Side-chain changes in an antibody Fv directed at a bacterial cyclophilin-like domain

The target is a bacterial cyclophilin-like domain-containing protein: MSKLIIEVNGCNLVATLTDNSSVAALKKLLADGSVTIDMHDFSNFEKVGDFPTELPTNDEQIDTDYGDLILYLGKRFVIYYDKNSWNFTKLGHIDNITQNELKSILGDGDVTANLSLEK

The starting design is an antibody Fv: VH: QVQLVQSGGGLVQPGGSLRVSCAASGFTSENSNMDWVRQAPGKGFEWVGRSRSKLRDYTTEYAASVRGRFTISRHTSEDLLYLELNTVKTEDTAVYFCARGDHDDDEPPRSEFALSIWGQGTMVTVSS VL: DIQMTQSPSSVSASVGDRVIITCRASQGIYWYLAWYQQKPGRAPRLLIYDADYLLSGVPSRFSGRGSGTEFTLTINSLQPEDFATYYCQQDYTPTVTFGGGTKVEIK

Predicted starting complex, target first:
């Protein structure tokens, strides 16, 4: 399974990507280098920001929890740090992290995330 | 058919109490935020409060104007939502709507606090 | 609480006209803005969520735009069934708030 690197607040989060056409498009977007996404908190369970381009969706009813990476509406990149449930496209999951560690790394308020593929 | 059917309401004196009810049919209300919103005659909307979904342990939230006086509760096995109005004031006179927020059906997109389904409204008149 | 200010408060229009309604937030709310239609004696109907996404079954003559503090609802080629009052709602915070409404009346 391919790995995604999410650099935020001086830390690297490593995520295992799923296998679907949305992830294939994400890998294509990242093929030429990293992508930066400005993200904000919503409803005390997610950081959310927009990809620079729309990606194809594979929406299904998903119960999310901390560490889950979501594509929403074909353009929104979401990092969950608590529970939610909706029609989402799952992109992957952050490896080897607790909820408290993830919340601490993400911090309160706006963050800038840099996305790249692991080599 | 997805709908919210309201009952209760009527005339109540200042300082009195009243309960209004909202029955969900065609969907499982436990998986949705359920809100109360009021509209005074000839006026716009004021959000009153919310019972969060089962995912959020049905926690409740209230507008400052009603906090401590109104209570939102559910009868989960019956898909019923209640609003208890206590210590009512003349400014509580309004049509009270129940509304469905967050929902687990297949239709995108997610909108945590937008109100997709509304009941028909129940008039509460506070008058001496 | 985030205050929502709508303008105009009313507009007189004819069938076929283009109508534009503006909603302003007292602080940035990103894209978390919904639009509702209400006809007299009825409950509101959700038209648009997340500023620019039409609900299934809402006619394509309705469109939304905006982000941050300024948002618009546009009705292209007004139809007889569109004479109603329109409300915006911020849904960025749990304590949701509504605009004062815009009444669209037949000229």
């Amino acid at each position: 399974m391919s790995k995604l690197i999410i650099e935020v607040n001086g830390c690297n989060l490593v995520a295992t990507l799923t296998d679907n056409s949305s992830v294939a498009a994400l890998k294509k977007l990242l093929a030429d280098g990293s992508v930066t996404i400005d993200m904000h908190d919503f409803s005390n369970f997610e950081k959310v920001g927009d990809f620079p381009t729309e990606l194809p969706t594979n929406d299904e009813q998903i119960d999310t929890d901390y560490g889950d990476l979501i594509l929403y509406l074909g353009k929104r990149f979401v990092i969950y740090y608590d529970k939610n449930s909706w029609n989402f496209t799952k992109l992957g999951h952050i490896d080897n992290i607790t909820q408290n560690e993830l919340k601490s790394i993400l911090g309160d308020g706006d963050v800038t995330a840099n996305l790249s593929l692991e080599k | 058919q997805v709908q919210l059917v309201q009952s209760g309401g009527g005339l109540v004196q200042p300082g009195g109490s009243l309960r209004v009810s909202c029955a969900a049919s065609g969907f499982t209300s436990e998986n949705s935020n359920m809100d109360w919103v009021r509209q005074a005659p000839g006026k716009g909307f004021e959000w009153v409060g919310r019972s969060r979904s089962k995912l959020r342990d049905y926690t409740t939230e209230y507008a400052a104007s009603v906090r401590g006086r109104f209570t939102i509760s559910r009868h989960t096995s019956e898909d019923l939502l209640y609003l208890e109005l206590n210590t009512v004031k003349t400014e509580d006179t309004a049509v009270y709507f129940c509304a469905r927020g967050d929902h687990d059906d297949d239709e995108p997109p997610r909108s945590e606090f937008a109100l997709s389904i509304w009941g028909q409204g129940t008039m509460v008149t506070v008058s001496s | 609480d985030i205050q929502m200010t709508q303008s105009p408060s009313s507009v007189s229009a004819s069938v076929g006209d283009r109508v534009i309604i503006t909603c302003r937030a007292s602080q940035g709310i990103y894209w978390y803005l919904a639009w509702y239609q209400q006809k007299p004696g009825r409950a509101p109907r959700l038209l648009i969520y997340d500023a620019d996404y039409l609900l299934s079954g809402v006619p394509s003559r309705f469109s939304g735009r905006g982000s941050g503090t300024e948002f618009t609802l546009t009705i292209n080629s007004l139809q007889p069934e569109d004479f109603a009052t329109y409300y915006c709602q911020q849904d960025y915070t749990p304590t949701v708030t509504f605009g004062g409404g815009t009444k669209v009346e037949i000229k």

All structures and binding outcomes here come from computation rather than experiment. Numbering is sequential along each chain, not by an antibody scheme. Antibody residues are marked heavy or light, and the residues they contact belong to the target.

The starting Fv sits on a largely β-stranded surface rich in aromatic residues. Heavy CDR-H3 lies across target F42, F45, Y72, L73 and W86, with CDR-H2 beside it at F45, K83 and N84. Light CDR-L1 gathers around target H40, while CDR-L2 reaches L73 and R76. Each mutant is made from, and compared with, the best design so far, called the reference.

1. Light Y92I replaces a CDR-L3 tyrosine that only grazes target D41 and F42. The mutant is predicted to associate far less readily than the reference. It has no reliable pose. Such slight contacts do not explain the loss, though the ring may support neighbouring loops.

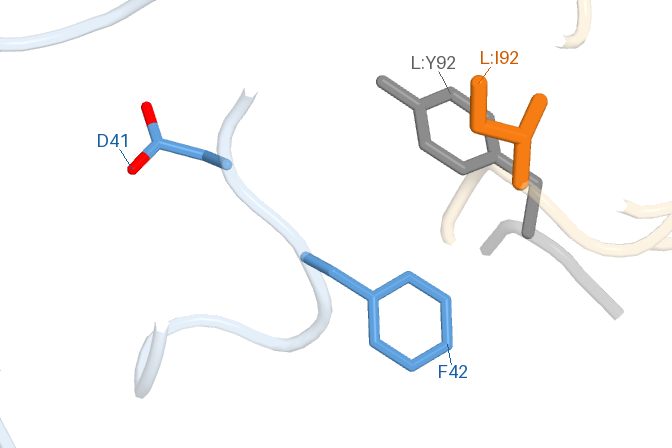
Light Y92I near target D41 and F42, with the old side chain gray, the new one orange and target residues blue. These views use one predicted model apiece and draw its polar contacts as dashes; the discussion ignores those that don't recur across predictions.

2. Heavy D106E lengthens a CDR-H3 acid that has no lasting contact with the target. The modelled interaction keeps roughly the strength of the reference. The glutamate finds no partner either, which suggests that the length of this acid matters little.

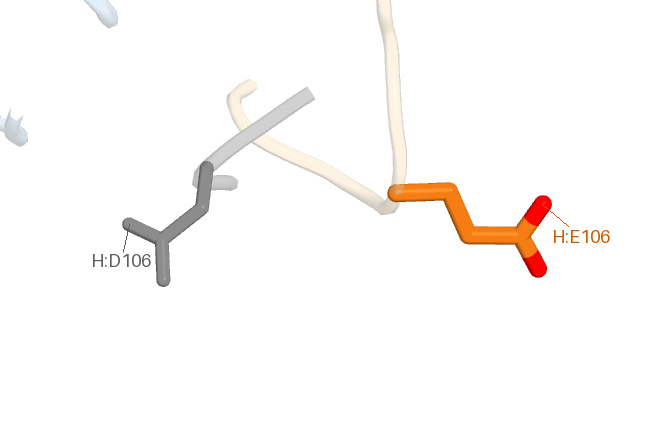
Heavy D106E, with no target residue close enough to be drawn.

3. Heavy R110G, light W31M and light Y53I are made together. The arginine packs on target W86 and forms a backbone hydrogen bond to Y72, the tryptophan covers H40, V48 and R76, and the tyrosine rests on L73. Predicted recognition is much poorer, and no dependable pose emerges. Shrinking these large side chains probably removes too much packing, but no single change can be blamed.

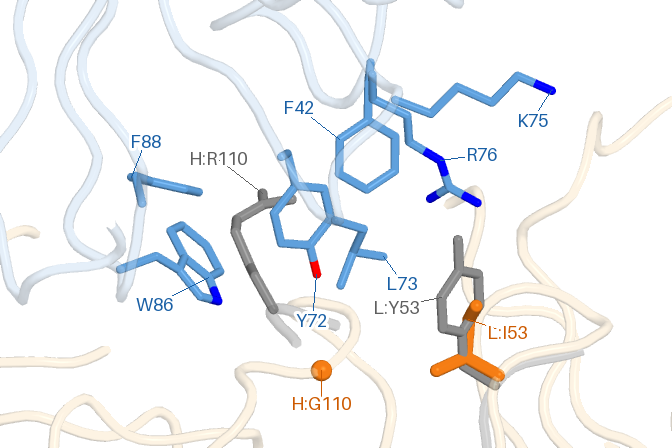
Heavy R110G and light Y53I among target F42, Y72, L73, K75, R76, W86 and F88.

4. Heavy R110E reverses the charge of that same arginine beside target Y72 and W86. The computed interaction is neither clearly stronger nor weaker. Glutamate keeps the backbone hydrogen bond and the packing, while light Y49, D50 and Y53 gain contacts with target L73. In this setting, the backbone and aliphatic stem seem to matter more than the charge.

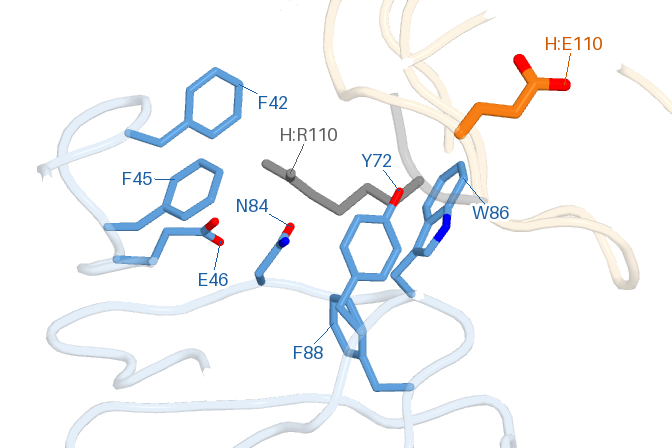
Heavy R110E with target F42, F45, E46, Y72, N84, W86 and F88.

5. Heavy F113R replaces a CDR-H3 ring that packs on target F42. Predicted binding is essentially flat. Arginine still lies against F42 and adds a hydrogen bond to S43, but heavy P109 loses target L73. The polar gain may simply offset poorer packing.

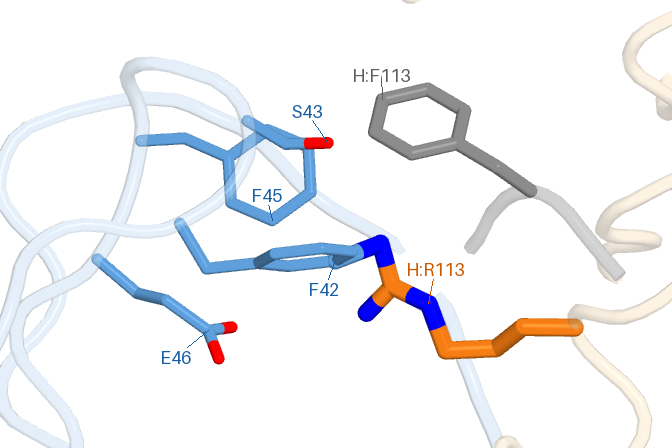
Heavy F113R beside target F42, S43, F45 and E46.

6. Heavy F113Y adds a hydroxyl to the same ring on target F42. The change is a predicted improvement, and the mutant becomes the reference. Tyrosine retains F42 and both packs against and hydrogen-bonds to S43. It plausibly succeeds by supplying the polar contact seen with arginine without giving up the aromatic ring.

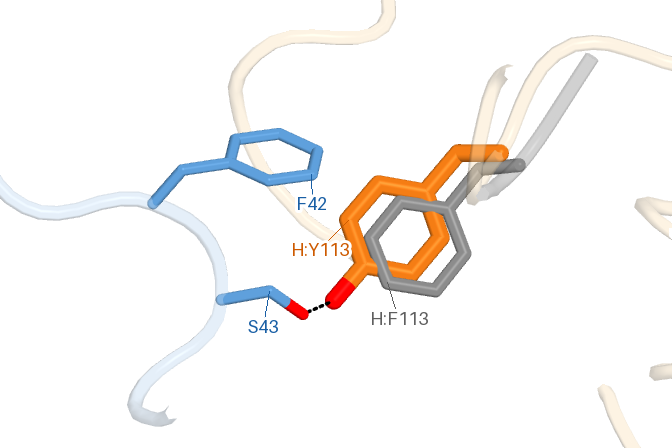
Heavy F113Y beside target F42 and S43.

7. Heavy P109D replaces a CDR-H3 proline that packs on target Y72 and L73. The mutant is expected to associate less readily than the reference. Aspartate makes no stable contact and the pose shifts. CDR-H2 gains target S43, D82 and S85, but heavy R110 loses its packing on W86 and heavy E112 leaves F42 and F45. Proline's rigidity and nonpolar surface probably help seat the loop.

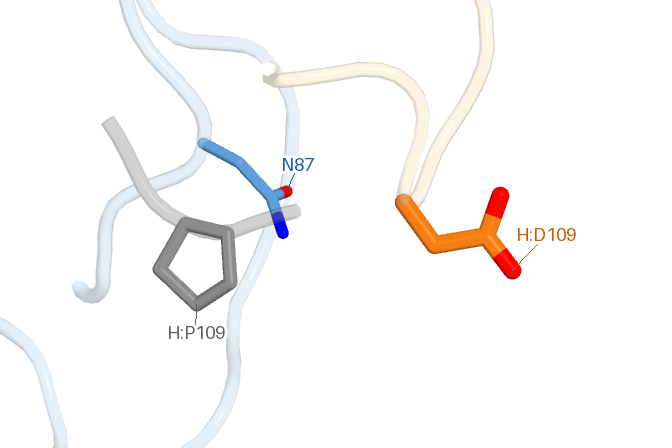
Heavy P109D near target N87.

8. Heavy H103D, P108F and R110Y alter CDR-H3 together. The histidine packs on target W86 and the proline brushes it. In the current reference, the arginine packs on Y72 and W86, keeps its backbone bond to Y72 and forms a salt bridge with E46. The modelled interaction loses much of its strength, leaving no credible pose. Crowding by the new rings or an acid beside W86 could be responsible, but the effects cannot be separated.

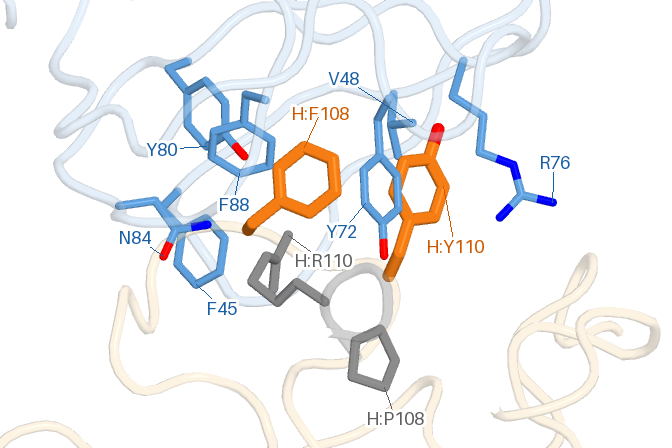
Heavy R110Y and P108F with target F45, V48, Y72, R76, Y80, N84 and F88.

9. Light Y53E replaces a CDR-L2 tyrosine that now packs on target L73 and K75 and hydrogen-bonds to the L73 backbone. Predicted recognition is poorer. Glutamate still touches L73 and forms a salt bridge with K75, but the backbone bond goes, heavy D104 loses W86, and heavy P109 loses its packing on Y72 and L73. In this background, the charge pair apparently fails to repay those losses.

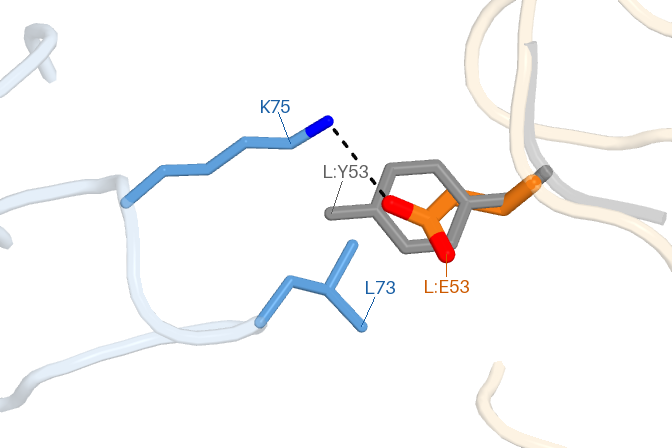
Light Y53E beside target L73 and K75.

10. Heavy L55F enlarges a CDR-H2 leucine that packs on target K83 and N84. The change makes the computed interaction much weaker, and the Fv cannot be placed with confidence. A rigid, larger ring may not fit where leucine rests against these polar residues.

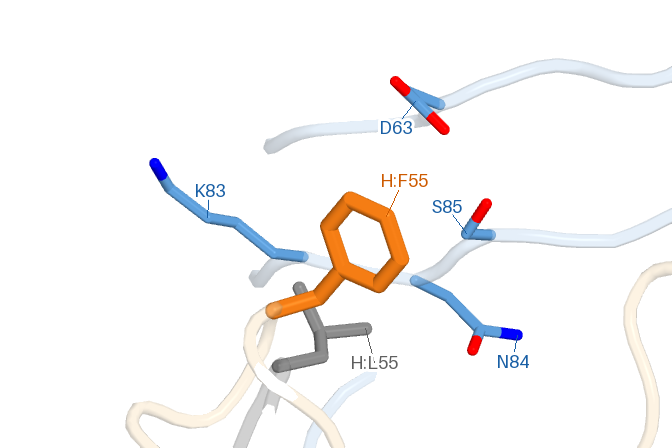
Heavy L55F near target D63, K83, N84 and S85.

11. Heavy R110K, heavy E112Q and light Y53E are combined. The arginine engages target E46, Y72 and W86, the glutamate packs on F42 and F45, and the tyrosine contacts L73 and K75. Predicted binding falls sharply. Lysine makes backbone bonds to Y72 and W86 but no bridge to E46, glutamine moves to N84 and W86, and light E53 keeps only a salt bridge with K75. CDR-H3 appears to slide off the phenylalanines, although no change is isolated as the cause.

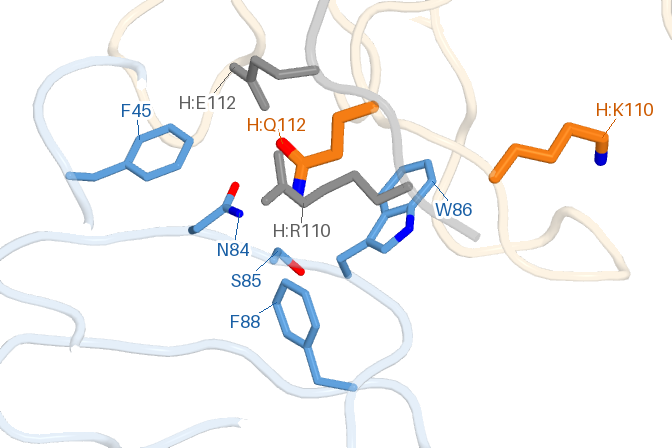
Heavy R110K and E112Q with target F45, N84, S85, W86 and F88.

12. Heavy D102G, which removes an aspartate packing on target W86, joins heavy R110K and light Y53E, whose original residues contact E46, Y72 and W86, and L73 and K75, respectively. The combination is a predicted improvement and becomes the reference. Glycine has no steady contact. Lysine preserves the arginine's contacts and adds target F88, while light E53 packs on L73 and pairs with K75. Removing an acid beside W86 may help the loop settle, but the credit belongs to the set, especially as light Y53E alone is unfavourable. The contrast with the preceding mutant suggests that heavy G102, retained heavy E112 or both matter.

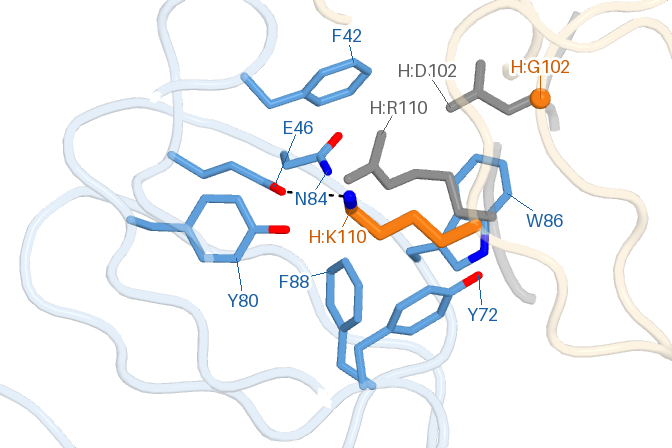
Heavy R110K and D102G with target F42, E46, Y72, Y80, N84, W86 and F88.

13. Heavy E112R reverses the charge of the residue lying on target F42 and F45. The mutant is predicted to associate far less readily. Arginine keeps both contacts and gains a salt bridge with E46, while heavy R56 trades its hydrogen bond to N84 for a bridge to D82. These contacts do not account for so large a loss. One possibility is that the new positive charge competes with heavy K110 for E46.

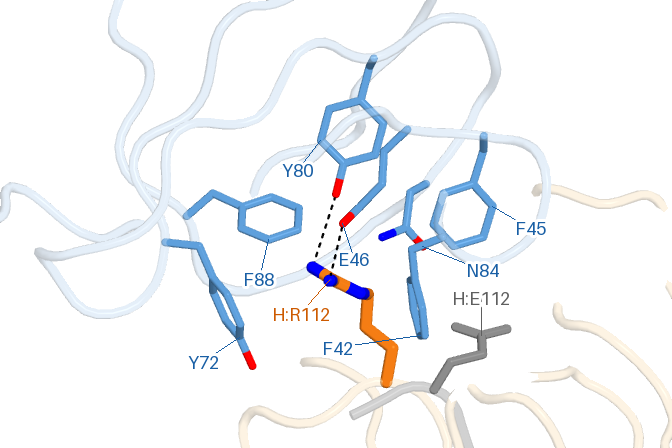
Heavy E112R with target F42, F45, E46, Y72, Y80, N84 and F88.

14. Heavy P108G, P109D and K110Q are made together. Both prolines now only skim target W86, along with D59 and Y72 respectively, while the lysine engages E46, Y72, W86 and F88. The modelled interaction loses considerable strength. Glycine makes no lasting contact and aspartate grazes W86. Glutamine forms backbone bonds to Y72 and W86 and packs on L73, but lacks the E46 bridge, and heavy E112 leaves F42 and F45. Losing the prolines and the charge pair together probably unseats the loop.

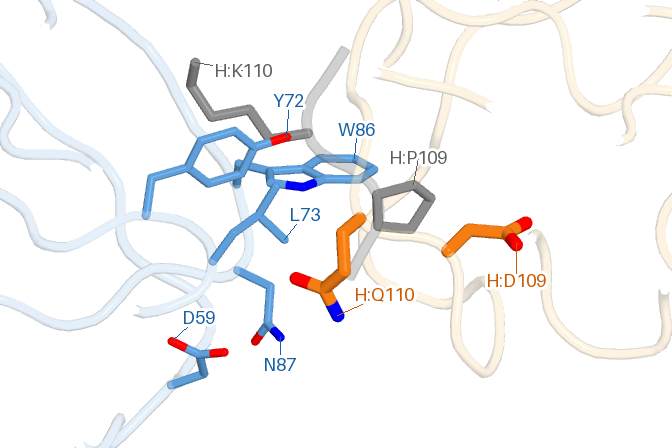
Heavy K110Q and P109D with target D59, Y72, L73, W86 and N87.

15. Light Y32L replaces a CDR-L1 tyrosine that packs on target H40 and F42 and hydrogen-bonds to H40. Predicted recognition is much poorer, with no trustworthy pose. Leucine offers neither a flat ring nor a hydroxyl, and either may be needed here.

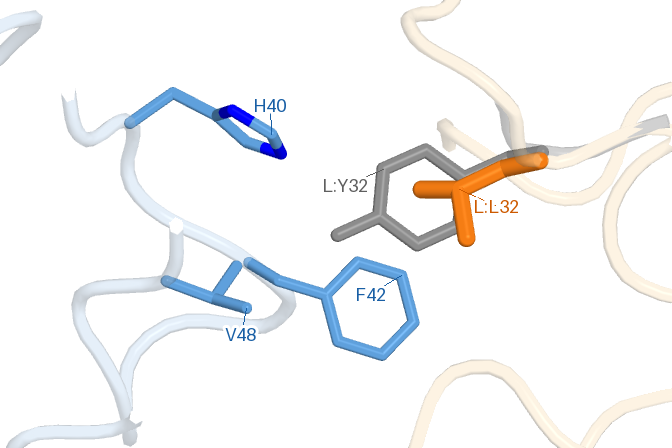
Light Y32L near target H40, F42 and V48.

The best design overall is mutant 12, carrying heavy D102G, R110K and F113Y and light Y53E: VH: QVQLVQSGGGLVQPGGSLRVSCAASGFTSENSNMDWVRQAPGKGFEWVGRSRSKLRDYTTEYAASVRGRFTISRHTSEDLLYLELNTVKTEDTAVYFCARGGHDDDEPPKSEYALSIWGQGTMVTVSS VL: DIQMTQSPSSVSASVGDRVIITCRASQGIYWYLAWYQQKPGRAPRLLIYDADELLSGVPSRFSGRGSGTEFTLTINSLQPEDFATYYCQQDYTPTVTFGGGTKVEIK

It is predicted to bind far better than the starting design, with moderate confidence in the modelled interface.

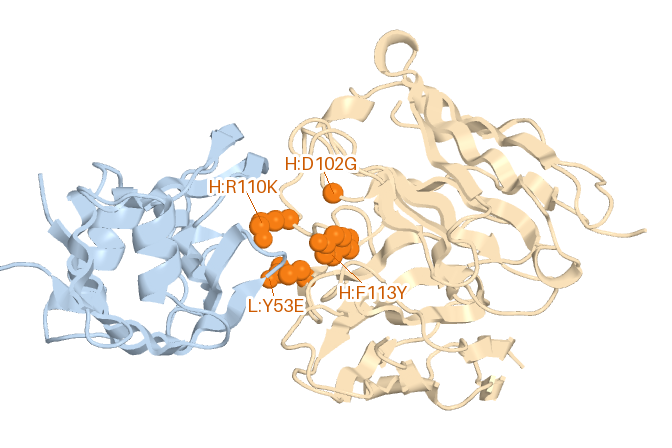
The final complex, with the target pale blue, the Fv pale orange and side chains that differ from the start as orange spheres.

The predictions favour a binder that covers this target's aromatic surface and pairs with the polar groups around it. Light Y30, W31 and Y32 surround target H40, and heavy 113 does best as tyrosine, reaching both F42 and S43. Heavy E112 lies on F42 and F45, and heavy H103 on W86. Heavy 110 suits a long, flexible side chain with a backbone bond to Y72, and in the best design its lysine also reaches E46, W86 and F88. At the edges, heavy L55 and R56 meet K83 and N84, and light D50, D52 and E53 pair with R76 and K75, although E53 is favoured only alongside heavy G102 and K110.

The predictions disfavour aliphatic replacements for light Y32 and Y92, a ring at heavy 55, an acid in place of heavy P109 and arginine at heavy 112. A new salt bridge alone is no assurance of stronger predicted binding, particularly when CDR-H3 gives up packing in exchange.